# Fitting a nanobody to a charged and hydrophobic site on a DUF1902 protein

The site on this DUF1902 domain-containing protein from Desulfobulbales posed a problem of mixed chemistry. One helix carried charged and hydrophobic side chains close together, while nearby strands and loops added aromatic rings and acidic groups. A binder had to cover nonpolar surface without stranding charges away from water or a partner.

Target sequence: MTELLIIKAKEGYYRFTDDGYLPCEMNKGSVFPLEQVDKAKRLCAALQQDGIADAALIKLTIIEEPYVER

Starting nanobody sequence: QWQLVESGGGLVQAGGSLRLSCTASGFTVSRYEVGWYRQTAGNEREWVAFILGYGTKVYADSVKGRFTISRDNAKNTVYLQMNSLKPEDTAVYYCAASSISNTADDYYWGQGTPVTVSS

Here is the predicted structure of the unmutated complex.
């Protein structure tokens, strides 16, 4: 079981790049290990300051299973 | 290789000001989130202020309105202007840098610069 943080708002999830950020689907969003919660909080606050007032941290819980076809 | 070197710490009376500097070598400050943590005795490090590669500045609630972060790209240096200092701002201040686009990267840390605010 793996736990990660991702940032979500009404427009979608957020991907961060060296040049800024963009809304996207969950599978393209930037994820943060829990050890990087301070970075995730800072980036979430930056989105809020830029006018994405509903940006929030979301905890993802990921469970791995062997892939079985069908 | 990669280094962050802080300067500007010292002893100051409450209500006073200090400016911390953090000069980077081995990487370009404008491509990373760069900023400051501080650590008081018996506590974990807490972040204070960061400037993101694209220029957005974020502050912890405890320092908003009193501290200002800035960046001089030509000098590859980030500054923390600390005004209206309080005794509770007494800490060792660490410059820190981290990748925005690679969330698995660890922080890069300076050696720390002590700040003491006397009452």

All structures and binding outcomes were predicted from computer models, and none was measured. Numbering ran sequentially along each chain, without an antibody scheme. Every change was made in the binder, and each mutant was compared with its parent, the best design at that point.

In the starting model, the binder's CDR2 and framework lay along the target helix spanning D38 to D50. CDR1 formed salt bridges with target D18 and R42, and CDR3 reached both the helix and neighbouring loops.

## 1. V58W

The prediction for V58W was a large setback. In the parent, this CDR2 valine rested against R42, A45 and A46 of the target helix. With tryptophan, the binder could not be placed reliably. Two alanines let a partner approach a helix closely, so the bulky indole probably lacked room. The parent was kept.

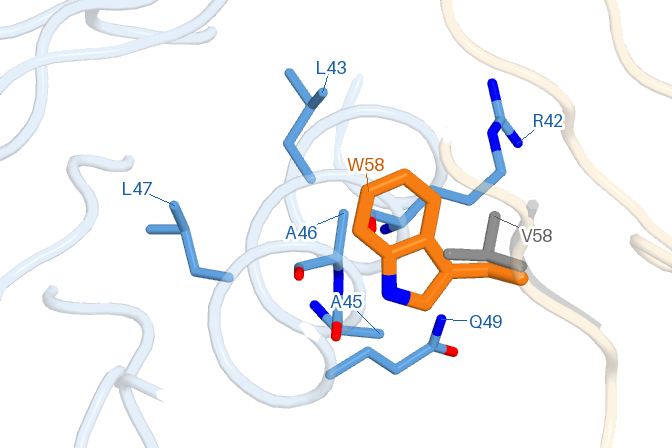
V58W laid onto the parent's pose, with the old side chain gray, the new one orange and target R42, L43, A45, A46, L47 and Q49 blue. These views use one predicted model apiece and draw its polar contacts as dashes; the text follows the consensus of the predictions, so the two can differ.

## 2. D105N

For the D105N mutant, predicted binding was about the same. This CDR3 residue hydrogen-bonded to target Q36 through its backbone, which may explain why its charge was dispensable. Asparagine kept the bond and added packing against Q36, while binder T103 lost its contacts with target V31 and F32, and binder Y107 its bond to Q36. The change was not carried forward.

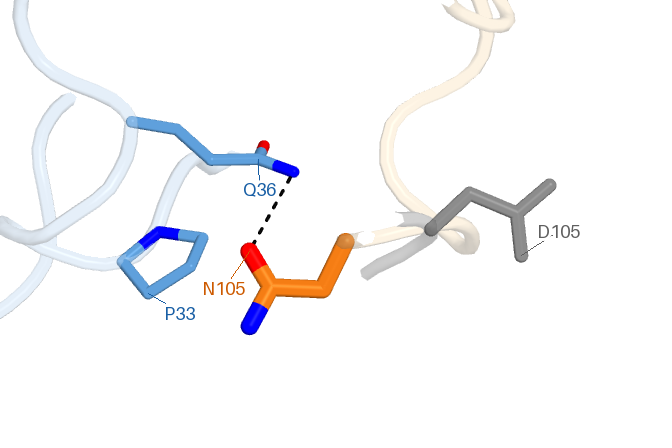
D105N beside target P33 and Q36.

## 3. F50Q

Predicted affinity after F50Q was sharply reduced. The CDR2 phenylalanine had lain against target R42, and the mutant gave no dependable binding arrangement. An aromatic ring offers arginine a broad, flat surface, which a flexible, polar glutamine probably could not replace. F50 stayed.

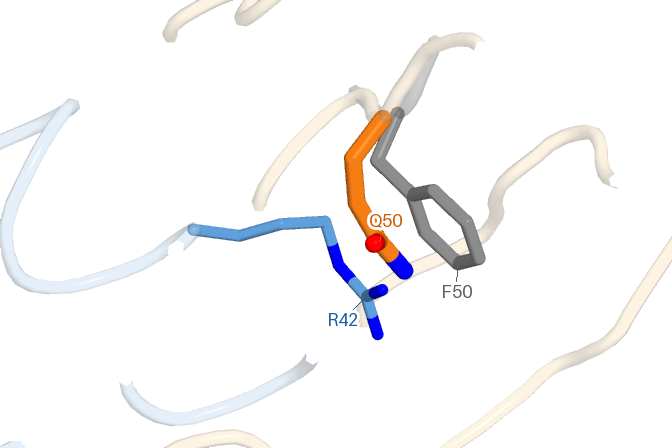
F50Q laid onto the parent's pose beside target R42.

## 4. V58Q and T103K

Given V58Q and T103K, the binder was expected to bind much worse. V58 had contacted target R42, A45 and A46, while T103 in CDR3 had touched target F32 and hydrogen-bonded to the backbone of V31. The mutant's placement was too uncertain to assign contacts. Glutamine may have buried a polar group, or lysine may have been repelled by target K39, but their effects could not be separated. Neither was kept.

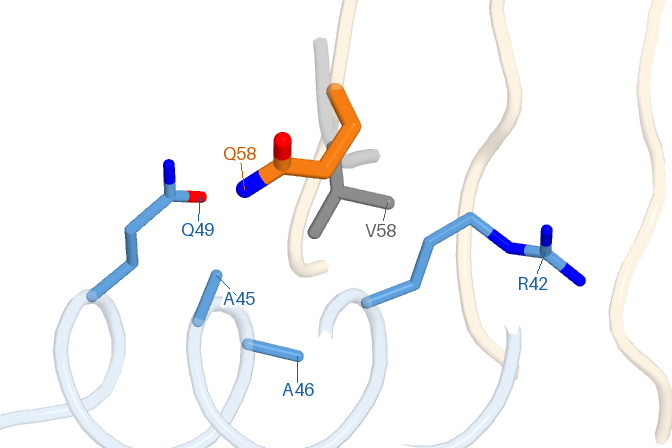
V58Q near target R42, A45, A46 and Q49.

## 5. T103P

T103P was expected to strengthen the complex. Proline gave up threonine's hydrogen bond to target V31, packed against V31 and F32, and made a backbone hydrogen bond to target K39. Binder A104 also reached target P33, although binder S98 lost its bond to K39. Removing the branched, polar threonine may have let CDR3 settle more comfortably against this target loop. The mutant became the parent.

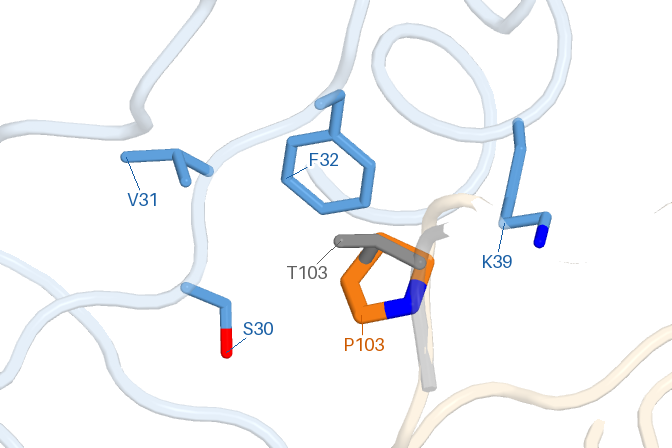
T103P beside target S30, V31, F32 and K39.

## 6. L52M

The computed result for L52M was an improvement. Leucine at this CDR2 position had touched only target L43, whereas methionine reached R42, L43 and A46. Its longer, unbranched chain probably followed the helix surface more closely while remaining nonpolar. Nearby, binder T56 gained a hydrogen bond to target D50, and binder Y54 lost contact with target D19. L52M was carried forward with T103P.

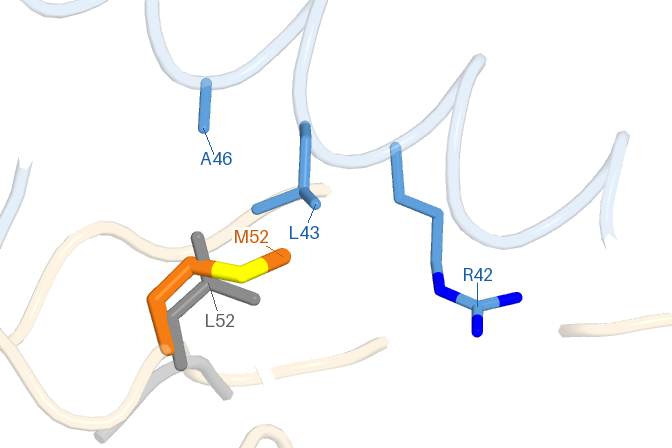
L52M against target R42, L43 and A46.

## 7. V58A

For the V58A mutant, modelled binding deteriorated greatly. No reliable complex emerged to replace the one in which valine covered target R42, A45 and A46. Alanine lacks two of valine's carbons and probably left that patch underfilled. Together with the tryptophan result, this suggested a narrow tolerance for size at position 58. Valine was retained.

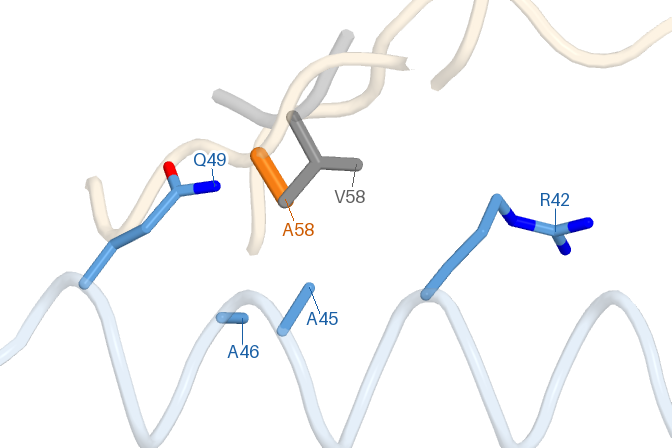
V58A facing target R42, A45, A46 and Q49.

## 8. S30N and Y54F

Predicted affinity after S30N and Y54F improved. Binder position 30, in CDR1, made no consistent target contact with either side chain. In CDR2, F54 kept tyrosine's contacts with target G20 and Y21 and added L43 and A46, while binder S101 gained packing against target D18.

Losing the hydroxyl plausibly let the ring sit closer to the nonpolar part of the helix. The contacts pointed toward Y54F, but neither change was tested alone. Both entered the parent.

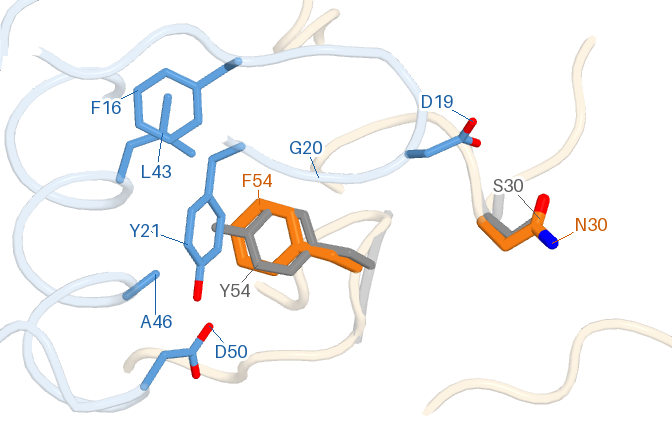
Y54F and S30N, with target residues including G20, Y21, L43 and A46.

## 9. S99T and P103N

With S99T and P103N in CDR3, the binder was predicted to bind far worse. T99 preserved the backbone hydrogen bond to target K39, but N103 held none of proline's contacts with target V31, F32 and K39. Binder F54, S101 and A104 also lost packing against target L43, D18 and P33, respectively. Either the extra branch at 99 or the polar amide at 103 could have shifted the loop. Both changes were dropped.

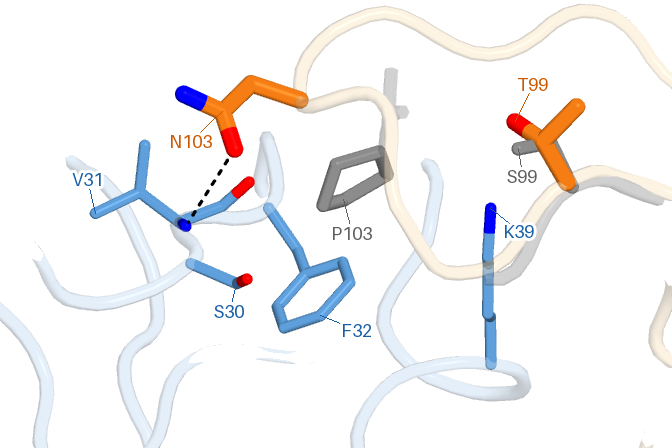
P103N and S99T, with target S30, V31, F32 and K39.

## 10. S101A and Y107D

S101A and Y107D were together expected to weaken the complex. In CDR3, A101 still touched target T17 but lost serine's packing and hydrogen bond with D18. D107 exchanged tyrosine's hydrogen bond to target R42 for a salt bridge with K39.

Binder P103 gained a backbone bond to target Q36, but binder Y37 and S99 lost bonds to target D38 and K39, and binder I100 left target L43. The new charge pair apparently did not repay these losses, though neither change could be blamed alone. The parent stood.

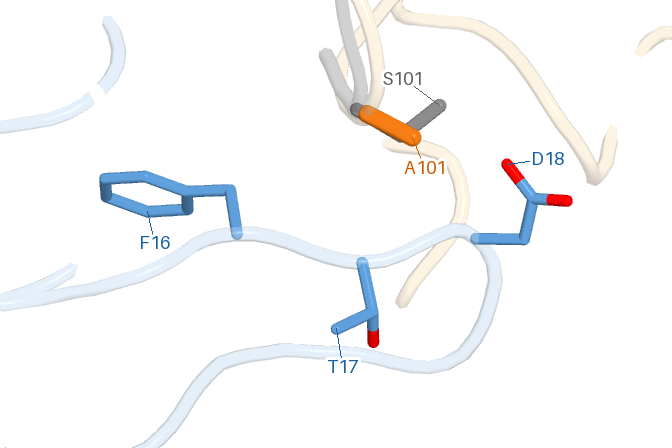
S101A beside target F16, T17 and D18.

## 11. G53P

The prediction for G53P was a large improvement. Glycine at this CDR2 position had made no lasting contact, while proline rested against target D19. Binder F54 also reached D19, and binder T56 gained contact with target Q49. Beyond adding surface, proline restricts the backbone, so it may have held CDR2 in a shape suited to the site and lowered the cost of ordering the loop. This mutant became the parent.

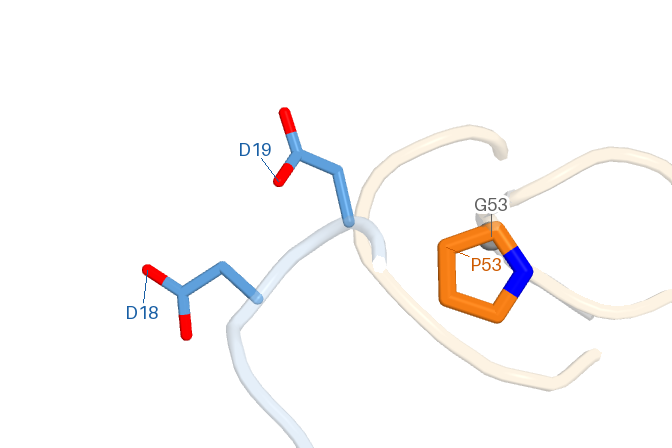
G53P beside target D18 and D19.

## 12. I100P

For the I100P mutant, predicted binding fell steeply. Isoleucine in CDR3 had bridged target F16 and L43, whereas proline reached only L43. Binder F54 picked up F16, but binder P53 and S101 lost packing against target D19 and D18. Proline was probably too short to span this hydrophobic patch and may also have distorted the loop. I100 was kept.

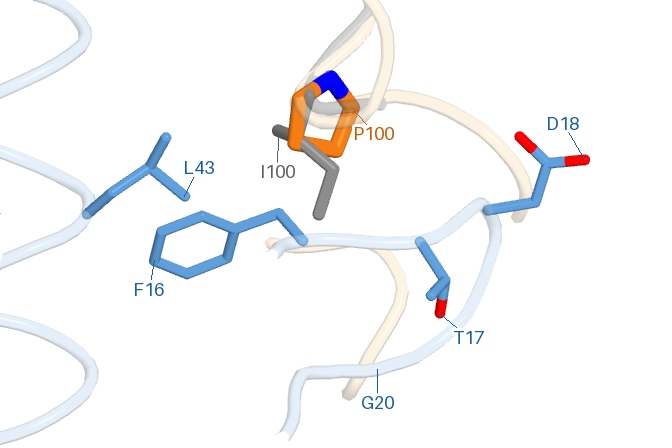
I100P among target F16, T17, D18, G20 and L43.

## 13. S101A

Computed affinity after S101A alone was essentially unchanged. Alanine kept the packing against target T17 and D18 without serine's hydrogen bond to D18, and binder T56 lost contact with target Q49. The hydroxyl appeared to add little, perhaps because water could satisfy the aspartate equally well. This made Y107D the likelier cause of the setback in mutant 10, although the parents differed. S101 remained.

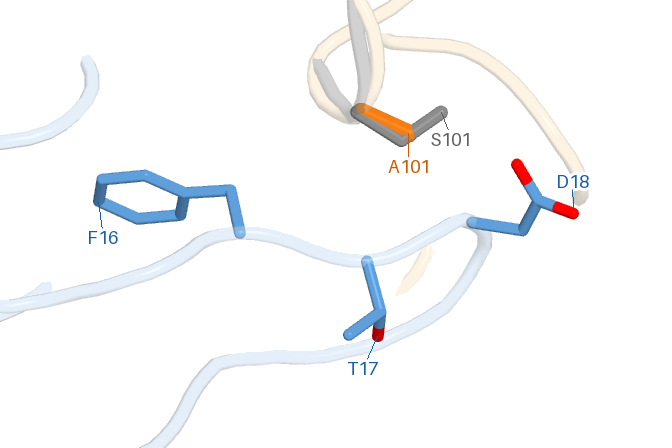
S101A with target F16, T17 and D18.

## 14. P103G

Given P103G, the binder was expected to bind about as well as before. Proline had contacted target S30, V31 and F32 and bonded through its backbone to K39. Glycine only grazed that region, and binder S101 lost packing against target D18, but binder N102 took over a backbone bond to K39.

Proline's ring therefore seemed dispensable. Both proline and glycine suit turns, so the loop's path may have mattered more than its side-chain contacts. The parent kept P103.

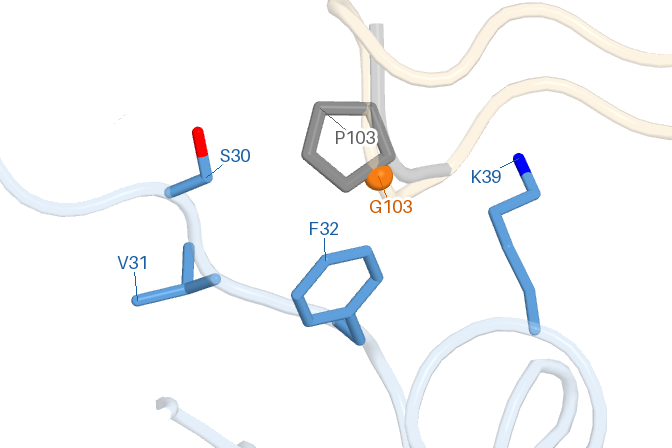
P103G near target S30, V31, F32 and K39.

## 15. F50M and I100L

F50M with I100L was expected to weaken the complex severely. Methionine made only glancing contact with target R42, where the ring had packed, while L100 still reached target F16 and L43. Framework residues Y37 and W47 lost their contacts with target D38, and binder P53 left target D19. Loss of the ring was the more plausible cause, consistent with F50Q, but a cost from leucine's different branching could not be excluded. Neither change was adopted.

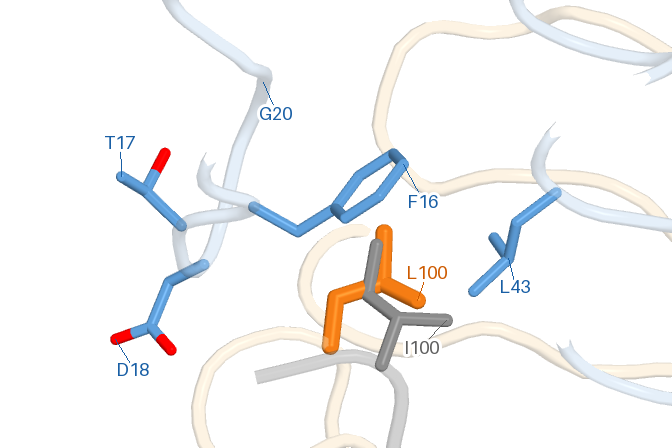
I100L among target F16, T17, D18, G20 and L43.

## 16. M52E and V58Y

The computed result for M52E and V58Y was a large setback. In the parent, M52 lay against target R42 and L43, and V58 against R42, A45 and A46. The mutant could not be positioned with confidence. Glutamate may have brought charge onto nonpolar surface, and tyrosine may have crowded the helix as tryptophan seemed to. Their shares were unresolved, and both were discarded.

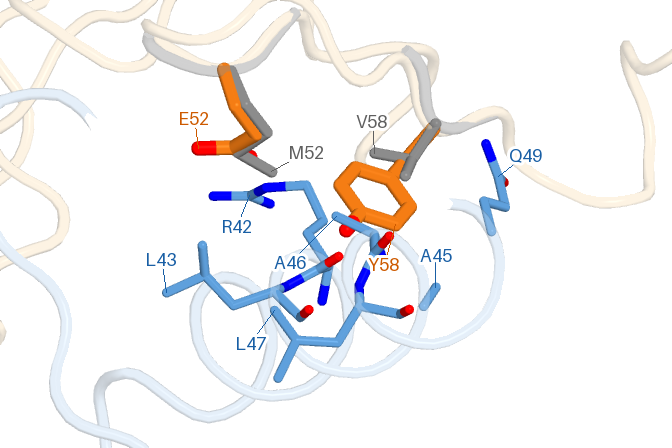
V58Y and M52E laid onto the parent's pose, with target R42, L43, A45, A46, L47 and Q49.

## 17. F54R

For the F54R mutant, predicted binding worsened greatly. Phenylalanine had touched target D19, G20, Y21, L43 and A46, while arginine retained only D19 and formed no salt bridge with it. Binder R31, P53 and P103 also lost packing against target D18, D19 and S30, respectively. Despite the nearby acids, this position seemed to suit a nonpolar ring spanning loop and helix. The parent was retained.

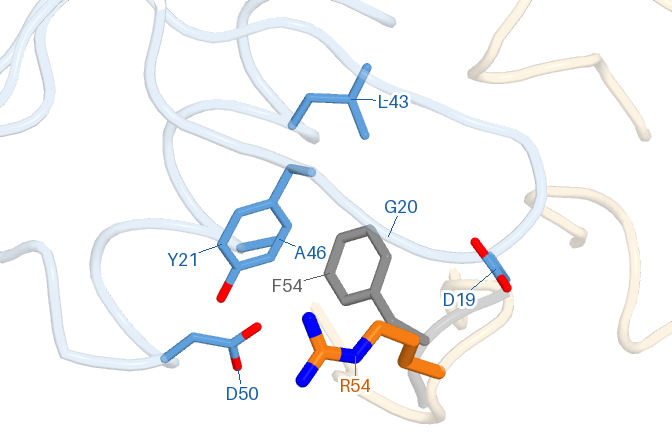
F54R beside target D19, G20, Y21, L43, A46 and D50.

## The best design and what the predictions favored

The best design was mutant 11, carrying S30N, L52M, G53P, Y54F and T103P. It ranked far above the start in predicted binding, and its interface was modelled with confidence.

Final sequence: QWQLVESGGGLVQAGGSLRLSCTASGFTVNRYEVGWYRQTAGNEREWVAFIMPFGTKVYADSVKGRFTISRDNAKNTVYLQMNSLKPEDTAVYYCAASSISNPADDYYWGQGTPVTVSS

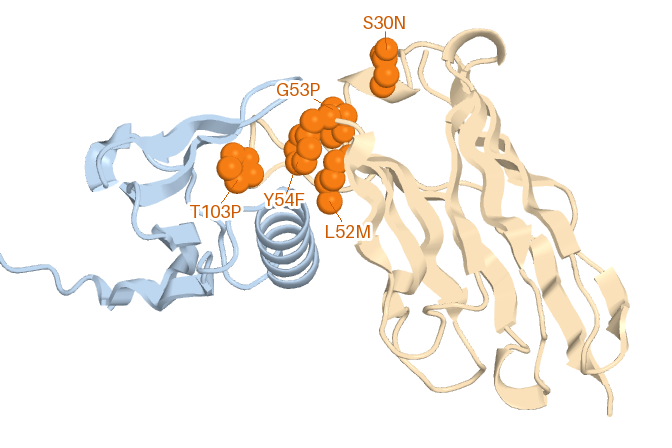
The whole final complex, with the target pale blue, the binder pale orange and side chains that differ from the start as orange spheres.

The predictions favored closely fitted nonpolar side chains along target R42, L43, A45 and A46, supplied mainly by CDR2. In the binder, that meant an aromatic ring at 50, methionine at 52, proline at 53, phenylalanine at 54 and a valine-sized group at 58. In CDR3, they favored a hydrophobic residue at 100 long enough to bridge target F16 and L43, and proline or glycine at 103.

Around this core, binder R31 paired with target D18, binder E33, Y37 and Y107 engaged target R42, and the CDR3 backbone bonded to target K39. The hydroxyl at binder position 101 and the charge at 105 appeared optional. The predictions argued against enlarging or shrinking V58, removing the rings at 50 or 54, putting proline at 100 and, less certainly, replacing Y107 with an acid.